# Substitutions in an antibody Fv facing an acidic protein surface

How does an antibody grip a surface crowded with carboxylates? Charged groups give up their water reluctantly, so an interface must offer them partners while also covering the nonpolar patches between them. The target here, a Terrabacteria protein annotated as dinitrogenase iron-molybdenum cofactor (possibly a single domain of it), posed that problem across strands, a loop and a helix.

Target sequence: MRYAIAANGSDVAPHFGRCERYVIVDIANGAEVAREELANPGHEPGLLPRLLNEEGVAYVVAGGAGPRAVNLLAEMNMGIFVGISGSIDEAIERIIKGELEPGESTCEH

Starting antibody Fv: VH: EVKLQESGGGLVQPGGSLKLSCATSGFDFSSYAMYWVRQTPEKRLEWVAYIRADGSGAYYPDTVKGRFTISRDNAKNTLYLQMSRLKSEDTAMYYCARRNEHLALDYWGQGTTVTVSS VL: DIVLTQSPSSLSASLGDTITITCHASQNIYYMLSWYQQKPGNIPKLLIYKASDLHTGVPSRFSGSGSGTGFTLTISSLQPEDIATYYCQQYLSKPRTFGGGTKLEIK

Here is the predicted structure of the unmutated complex.
């Protein structure tokens, strides 16, 4: 299962579309099996969900996302976990343990 | 220093097979998607295959799908291209290349020549 | 498939000139376009990614512009080492595709 974690430094970024990069991780058999990085290509409307879909991403992880971004991801059969903070490694551990739950967008406020 | 070196090219008859290798060093190979790109005698560049960093996803254009297989051994820092049912139009210089975080090909190998001729 | 059409296929220019090479995409590719330089007898090298961002170590006389379907590579103050074939490449969609190349000669 492939996840894209919005990242600033070593931490999960507060906004899906306004981060330094995405840490793309592959989780299989209860373990991280690969990690790639994608520099944020910019916030051109529609571009980022398309690129993540081309990369085979199933889930996005961030502190928050706007409702338009959530809808575009859903149209491409990608899920999102919002309300996530802390280090990237901590987020990966929670993914492996099945301790992340899909959330509602928090960026409207 | 990032290094990519292809090998395994040669002269083969139509219908034959070859396996290309690309030995890599100087970077964390398991963190990068890798490409094969070929250059035809007419100097046209063509994408041949790419493989994700973990080896879980491999992608091909229709021109080679079903005949070519890209693979990687992350423990040996080596990329492979198995070519089967070779045709004269597969004659080219074959490069391996690294895809960087901007999705561009920032390092290329020196290439290995494949000639398919009866 | 996204077709990239480069123009011109070849050109000849003088040292110190400014030249432009165009790349037209058959579909909107946003700015997901790179440019490669291949000097005679050498391997391709990345010049520009994201339509306009210079790769590390590329001289500032190279510049890229465009988005959507129309893209331009500009080389100012031509030097002898700029003799090469230049290729554009799109990386928005599979299959990844290259332009047909532009051969630059310096007279």
């Amino acid at each position: 299962m492939r996840y894209a974690i919005a990242a600033n430094g070593s931490d999960v970024a507060p906004h899906f579309g306004r981060c330094e990069r995405y840490v793309i991780v592959d989780i299989a058999n209860g373990a991280e099996v690969a990690r790639e990085e994608l520099a944020n290509p910019g916030h051109e409307p529609g571009l980022l969900p398309r690129l993540l879909n081309e990369e085979g991403v199933a889930y996005v992880v961030a502190g928050g996302a706007g409702p338009r971004a959530v809808n575009l991801l859903a149209e491409m059969n990608m899920g999102i976990f919002v309300g996530i903070s802390g280090s990237i490694d901590e987020a990966i551990e929670r993914i492996i343990k099945g301790e992340l739950e899909p959330g509602e967008s928090t960026c409207e406020h | 220093e990032v290094k990519l070196q292809e090998s395994g090219g040669g002269l083969v008859q139509p219908g034959g097979s070859l396996k290309l290798s690309c030995a890599t060093s100087g970077f964390d190979f398991s963190s990068y998607a890798m490409y094969w790109v070929r250059q035809t005698p007419e100097k046209r560049l063509e994408w041949v295959a790419y493989i994700r960093a973990d080896g879980s996803g491999a992608y091909y254009p229709d021109t080679v799908k079903g005949r070519f297989t890209i693979s990687r051994d992350n423990a040996k820092n080596t990329l492979y291209l198995q070519m089967s049912r070779l045709k004269s139009e597969d004659t080219a210089m074959y490069y391996c290349a690294r895809r960087n975080e901007h999705l561009a090909l920032d390092y290329w190998g020196q290439g290995t020549t494949v000639t398919v001729s009866s | 498939d996204i077709v990239l059409t480069q123009s011109p296929s070849s050109l000849s220019a003088s040292l110190g000139d400014t030249i432009t090479i165009t790349c037209h995409a058959s579909q909107n590719i946003y700015y997901m376009l790179s440019w490669y330089q291949q000097k005679p007898g050498n391997i391709p090298k990345l010049l520009i990614y994201k339509a306009s961002d210079l790769h590390t170590g590329v001289p500032s006389r190279f510049s890229g512009s465009g988005s959507g379907t129309g893209f331009t590579l500009t080389i100012s103050s031509l030097q002898p080492e700029d003799i090469a074939t230049y290729y554009c490449q799109q990386y928005l969609s599979k299959p990844r595709t290259f332009g047909g190349g532009t051969k630059l000669e310096i007279k």

Antibody residues carry H: or L: for the heavy or light chain and are numbered sequentially along each chain. Target residues have no prefix. All structures and effects on binding were computed, not measured.

In the starting model, CDR-H2 lay against the strands near R2 and D26, while CDR-H3 ran along E36 to A39. CDR-L1 covered P41, E44, L47 and L51, and CDR-L3 met the helix at R50 and E54.

## H:D54→N, H:R99→F and L:R96→H

The first mutant combined H:D54→N, H:R99→F and L:R96→H, and its predicted binding was far weaker than that of the starting design. All the original residues had formed salt bridges: H:D54 in CDR-H2 with R2, H:R99 in CDR-H3 with E36 and E55, and L:R96 in CDR-L3 with E54.

The mutant could not be placed reliably on the target. Removing so much charge pairing at once may have been the cause, but no single substitution could be blamed.

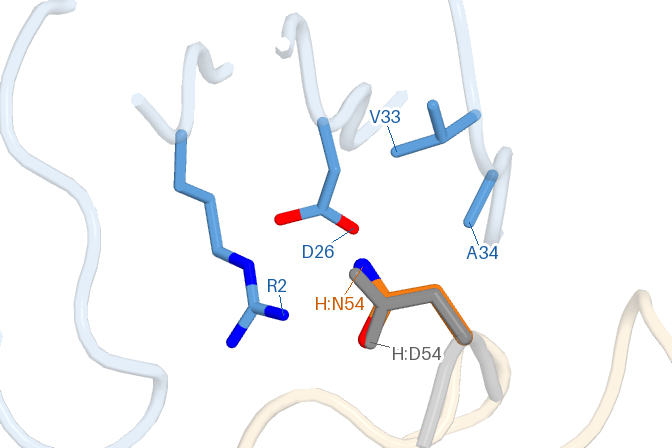
H:D54→N near R2, D26, V33 and A34, with the mutant laid onto the earlier pose, the old side chain gray, the new one orange and target residues blue. Only one of the repeated predictions is pictured each time, with dashes for its possible hydrogen bonds; the description keeps to bonds found in a majority of the models.

## H:S31→G, H:S56→R and L:S93→R

With H:S31→G, H:S56→R and L:S93→R together, predicted binding was essentially unchanged. H:31 in CDR-H1 only grazed R35 and E36, whether serine or glycine. H:S56 in CDR-H2 had hydrogen-bonded to R2, whereas the arginine merely brushed A28 and N29. In CDR-L3, L:R93 replaced a hydrogen bond to R50 with a positive charge beside it.

These apparent losses did not explain the neutral result. The starting design was retained.

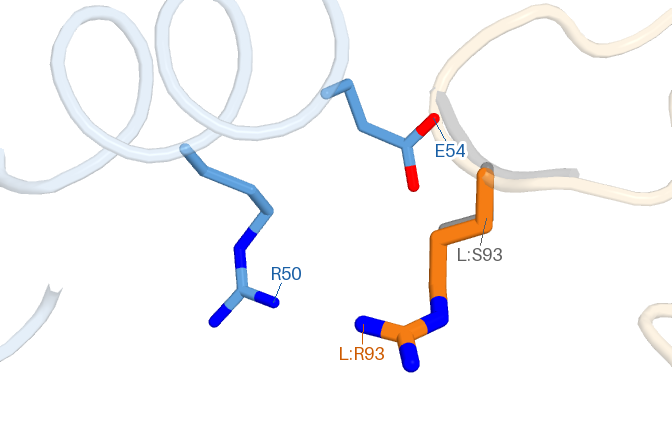
L:S93→R beside target residues R50 and E54.

## H:R52→N, H:S56→N and H:E101→S

The combination of H:R52→N, H:S56→N and H:E101→S was expected to enhance affinity. H:R52 in CDR-H2 had made a salt bridge with E55 and hydrogen bonds to the backbone of E54 and E55, but it also pressed against the positive R2. Asparagine simply packed against R2. H:N56 gave up serine's hydrogen bond to R2 and found no stable partner, while H:S101 in CDR-H3 preserved the backbone-to-backbone hydrogen bond with A39.

Elsewhere, the backbones of H:A53 and L:K94 gained hydrogen bonds to E36 and E54, respectively, and H:D54 lost its salt bridge with R2. Relieving repulsion at R2 and removing a glutamate from an acidic neighborhood could both have helped, though neither was tested alone. This mutant became the best design so far.

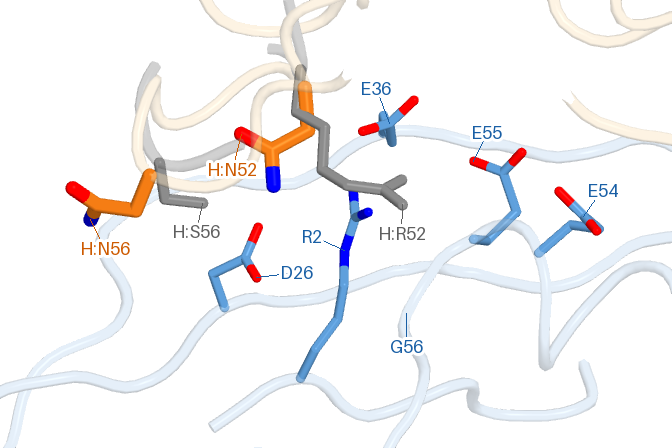
H:R52→N and H:S56→N with target residues R2, D26, E36, E54, E55 and G56.

## H:H102→I

H:H102→I, in CDR-H3, weakened predicted binding. Histidine had rested against A39, which isoleucine hardly reached, and L:M32 also lost its contact with P41. A flat ring may have fitted this strand edge better than a branched chain, so histidine stayed.

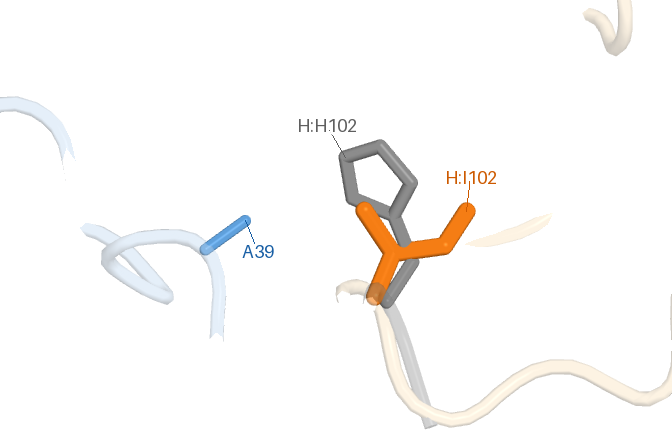
H:H102→I next to target residue A39.

## L:M32→I

Predicted binding was stronger after L:M32→I in CDR-L1. Methionine had touched P41, L47 and L51, and isoleucine kept only the leucines. L:K50 also lost a hydrogen bond to the P41 backbone.

The contacts alone did not account for the gain. One possibility is that the less flexible isoleucine paid a smaller entropic price to settle on the hydrophobic face of the helix. The substitution was carried forward.

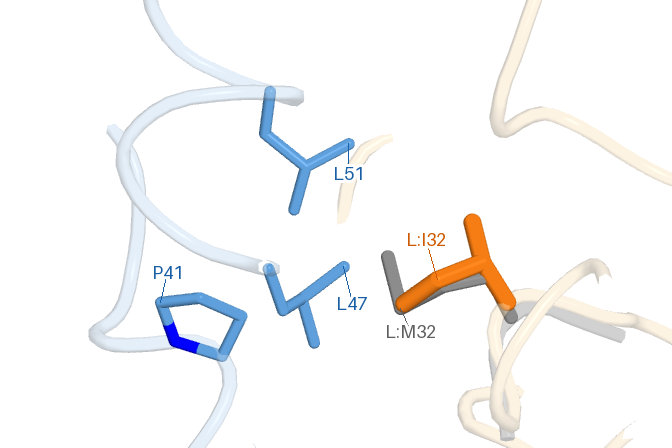
L:M32→I among target residues P41, L47 and L51.

## H:D54→E

Lengthening the CDR-H2 acid with H:D54→E left predicted binding about the same. Aspartate had packed against D26 and A34, with its charge close to that of D26. Glutamate eased that close approach and added contact with V33, but it still brought a negative charge to the region. It was not adopted.

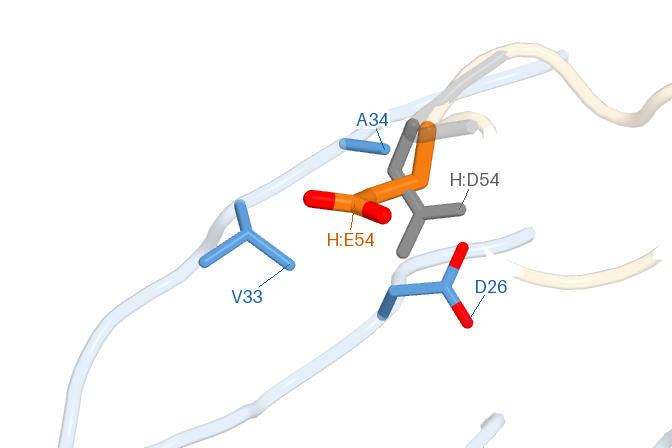
H:D54→E near target residues D26, V33 and A34.

## H:R99→Q

H:R99→Q was expected to have little effect on affinity. The CDR-H3 arginine's salt bridges with E36 and E55 gave way to a glutamine hydrogen bond with E55, and H:Y50 gained a hydrogen bond to E55 as well.

Salt bridges carry a desolvation cost, which may be why neutral partners served about equally well. The best design so far kept its arginine.

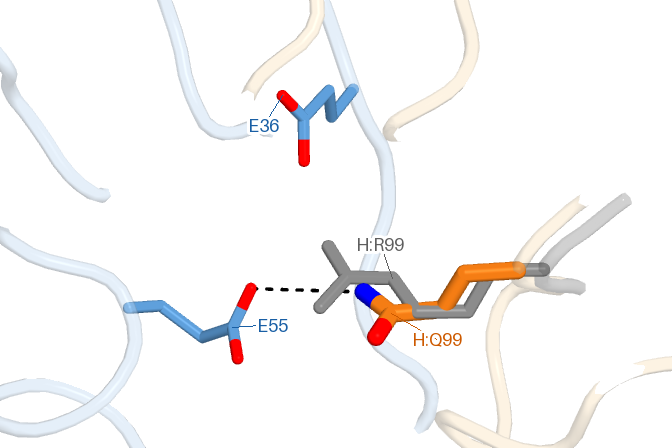
H:R99→Q with target residues E36 and E55.

## L:Y30→K

Predicted binding became much weaker with L:Y30→K. This CDR-L1 tyrosine had packed against E44 and L47, where the target's loop meets its helix, and the lysine mutant yielded no dependable pose.

Lysine could in principle pair with E44, but it lacks a broad ring to cover L47. The result suggested that packing mattered more here than complementary charge, and tyrosine was retained.

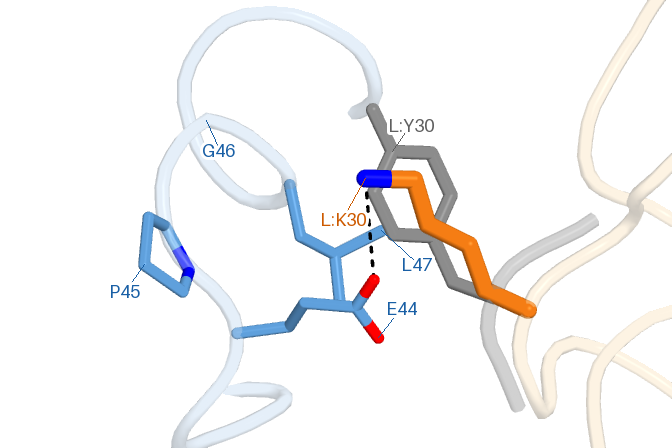
L:Y30→K by target residues E44, P45, G46 and L47.

## H:A33→Y, H:D54→L and L:L92→D

Together, H:A33→Y, H:D54→L and L:L92→D were expected to reduce affinity sharply. Beforehand, H:A33 in CDR-H1 had just grazed E36, H:D54 had lain against D26 and A34, and L:L92 in CDR-L3 had packed on R50 and L51.

No trustworthy pose emerged afterward. Tyrosine might have crowded E36, leucine offered D26 no polar partner, and aspartate put a charge beside the hydrophobic L51. These possibilities could not be separated, and none of the substitutions was kept.

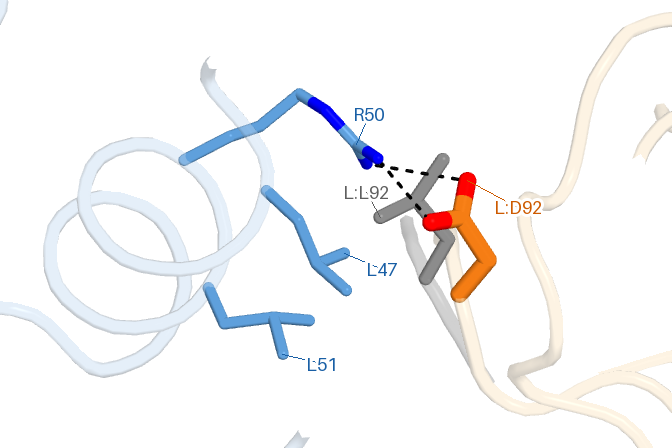
L:L92→D near target residues L47, R50 and L51.

## H:H102→A

Trimming CDR-H3 with H:H102→A gave weaker predicted binding. Alanine lost histidine's packing on A39 and made no lasting target contact, and a salt bridge gained between L:R96 and E54 did not compensate. As with isoleucine, poorer contact with A39 seemed the likely cost, so histidine remained.

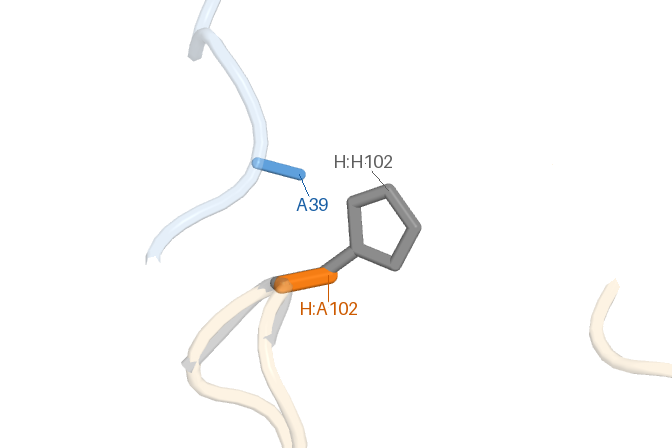
H:H102→A opposite target residue A39.

## H:S101→V

H:S101→V made no appreciable difference to predicted binding. Both residues packed against E37 and formed the backbone hydrogen bond with A39, and valine added some packing on A39. This CDR-H3 position appeared to work mainly through its backbone. Serine stayed in place.

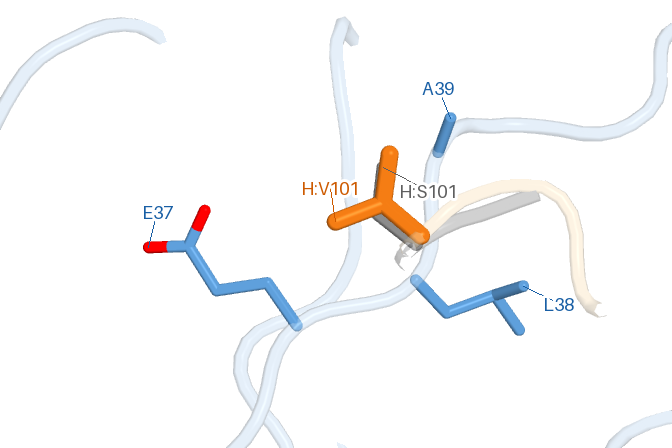
H:S101→V alongside target residues E37, L38 and A39.

## L:L92→Y

The CDR-L3 substitution L:L92→Y was expected to reduce affinity. Leucine had packed on R50 and L51, whereas tyrosine lay against L47 and R50 and hydrogen-bonded to the latter. H:S101 also picked up contact with L38.

Despite those additions, the larger ring may have fitted the helix less well, since it no longer touched L51. Leucine was kept.

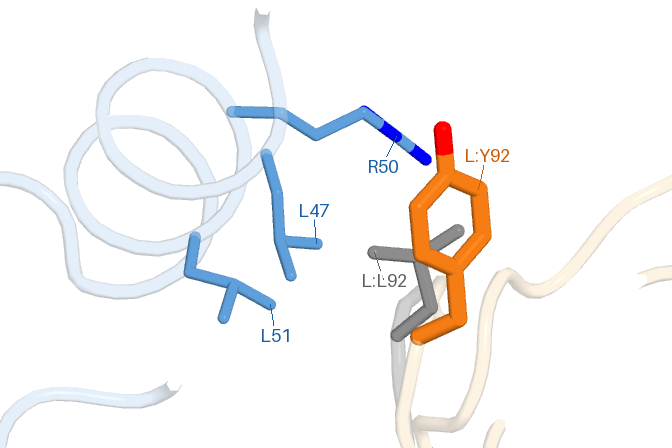
L:L92→Y with target residues L47, R50 and L51.

## L:L92→F

With L:L92→F, predicted binding was again weaker than for the best design so far. Phenylalanine also exchanged L51 for L47 while staying against R50. L:K50 regained its hydrogen bond to the P41 backbone, but L:S93 lost its bond to R50 and L:R96 lost a salt bridge with E55.

Both aromatic residues fared worse than leucine, which pointed to ring size or shape rather than tyrosine's hydroxyl. Leucine again remained.

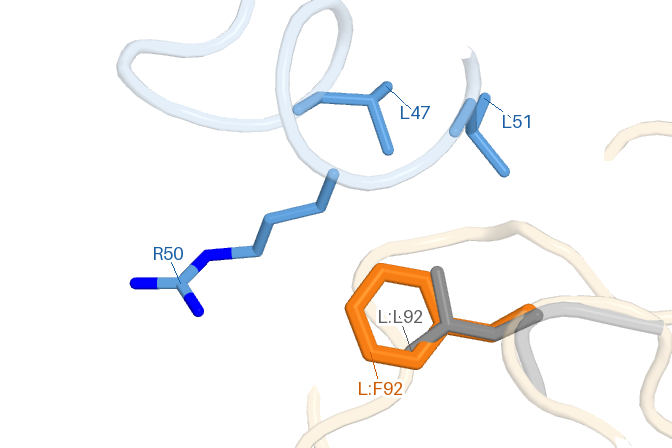
L:L92→F with target residues L47, R50 and L51.

## H:S101→K, L:I32→M and L:K94→R

A mutant carrying H:S101→K, L:I32→M and L:K94→R showed weaker predicted binding. H:K101 kept the backbone bond with A39 but lost the packing on E37. L:M32 touched L47 and L51, as isoleucine had. In CDR-L3, L:R94 preserved the backbone-mediated hydrogen bonds with E54, but only packed against the glutamate where lysine had formed a salt bridge.

Meanwhile, L:R96 switched its salt bridge from E55 to E54, and H:A53 lost its backbone bond to E36. Restoring methionine undid an earlier gain and probably contributed, though each substitution's share was unresolved. The mutant was set aside.

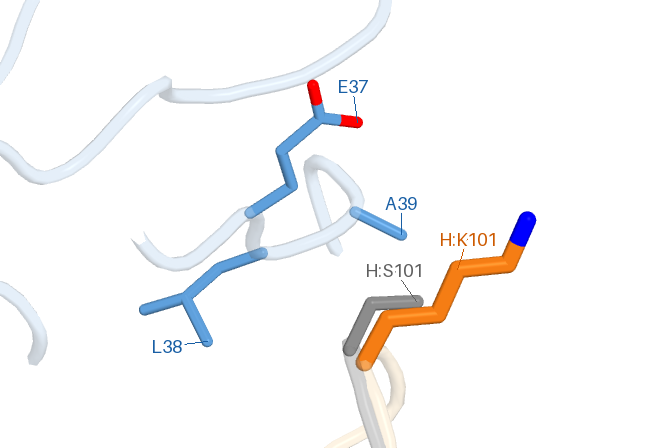
H:S101→K beside target residues E37, L38 and A39.

## H:D54→S

H:D54→S was expected to enhance affinity. Aspartate had held its negative charge next to D26 while packing on D26 and A34. Serine instead hydrogen-bonded to D26 and packed against it and V33.

A small, neutral donor probably turned repulsion into attraction, which glutamate could not do. The earlier asparagine and leucine had come with other substitutions, so they offered no clean comparison. Serine was adopted.

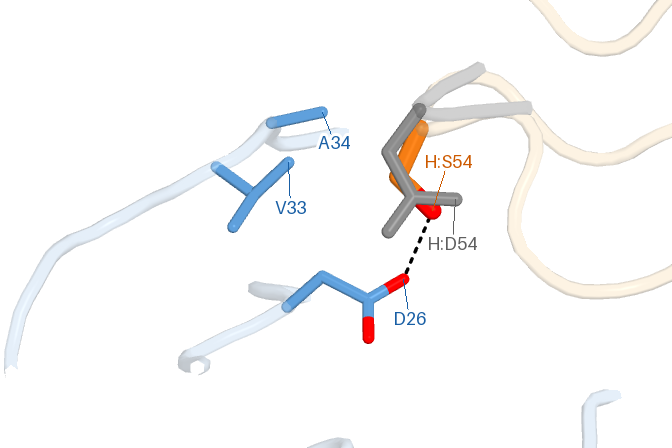
H:D54→S near target residues D26, V33 and A34.

## The resulting design

The best design overall carried H:R52→N, H:D54→S, H:S56→N, H:E101→S and L:M32→I. Its predicted binding was far stronger than the starting design's, and its interface was modelled with confidence. In that model, H:N56 joined H:S54 in hydrogen-bonding to D26.

Final Fv sequence: VH: EVKLQESGGGLVQPGGSLKLSCATSGFDFSSYAMYWVRQTPEKRLEWVAYINASGNGAYYPDTVKGRFTISRDNAKNTLYLQMSRLKSEDTAMYYCARRNSHLALDYWGQGTTVTVSS VL: DIVLTQSPSSLSASLGDTITITCHASQNIYYILSWYQQKPGNIPKLLIYKASDLHTGVPSRFSGSGSGTGFTLTISSLQPEDIATYYCQQYLSKPRTFGGGTKLEIK

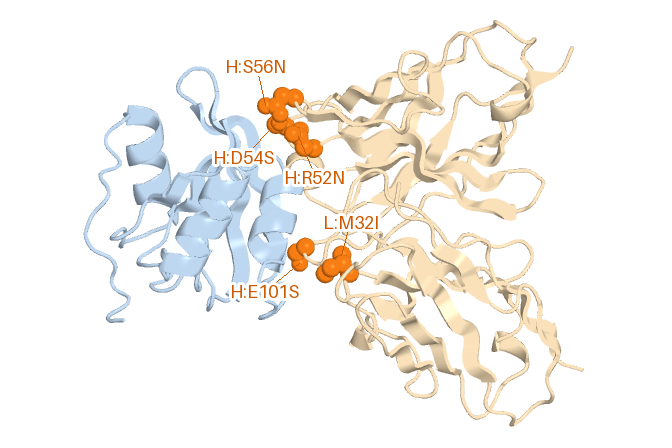
The final complex, with the target pale blue, the antibody pale orange and side chains that differ from the start shown as orange spheres.

## What the predictions favored

Around R2 and D26, the predictions favored neutral, polar CDR-H2 residues, most clearly serine at H:54. Along the adjoining stretch from E36 to A39, H:A53 and H:101 supplied backbone hydrogen bonds, with serine or valine acceptable at H:101. H:L103 covered L38, and histidine was preferred against A39 at H:102.

The loop and helix called for well-fitted packing: tyrosine at L:30, supported by L:Y31, with isoleucine at L:32 and leucine at L:92. L:S93 and L:K94 provided polar partners for R50 and E54, while either arginine or glutamine at H:99 satisfied E55.

The predictions argued against an acid beside D26, lysine at L:30, aromatic rings at L:92, isoleucine or alanine at H:102, and stripping several salt bridges at once.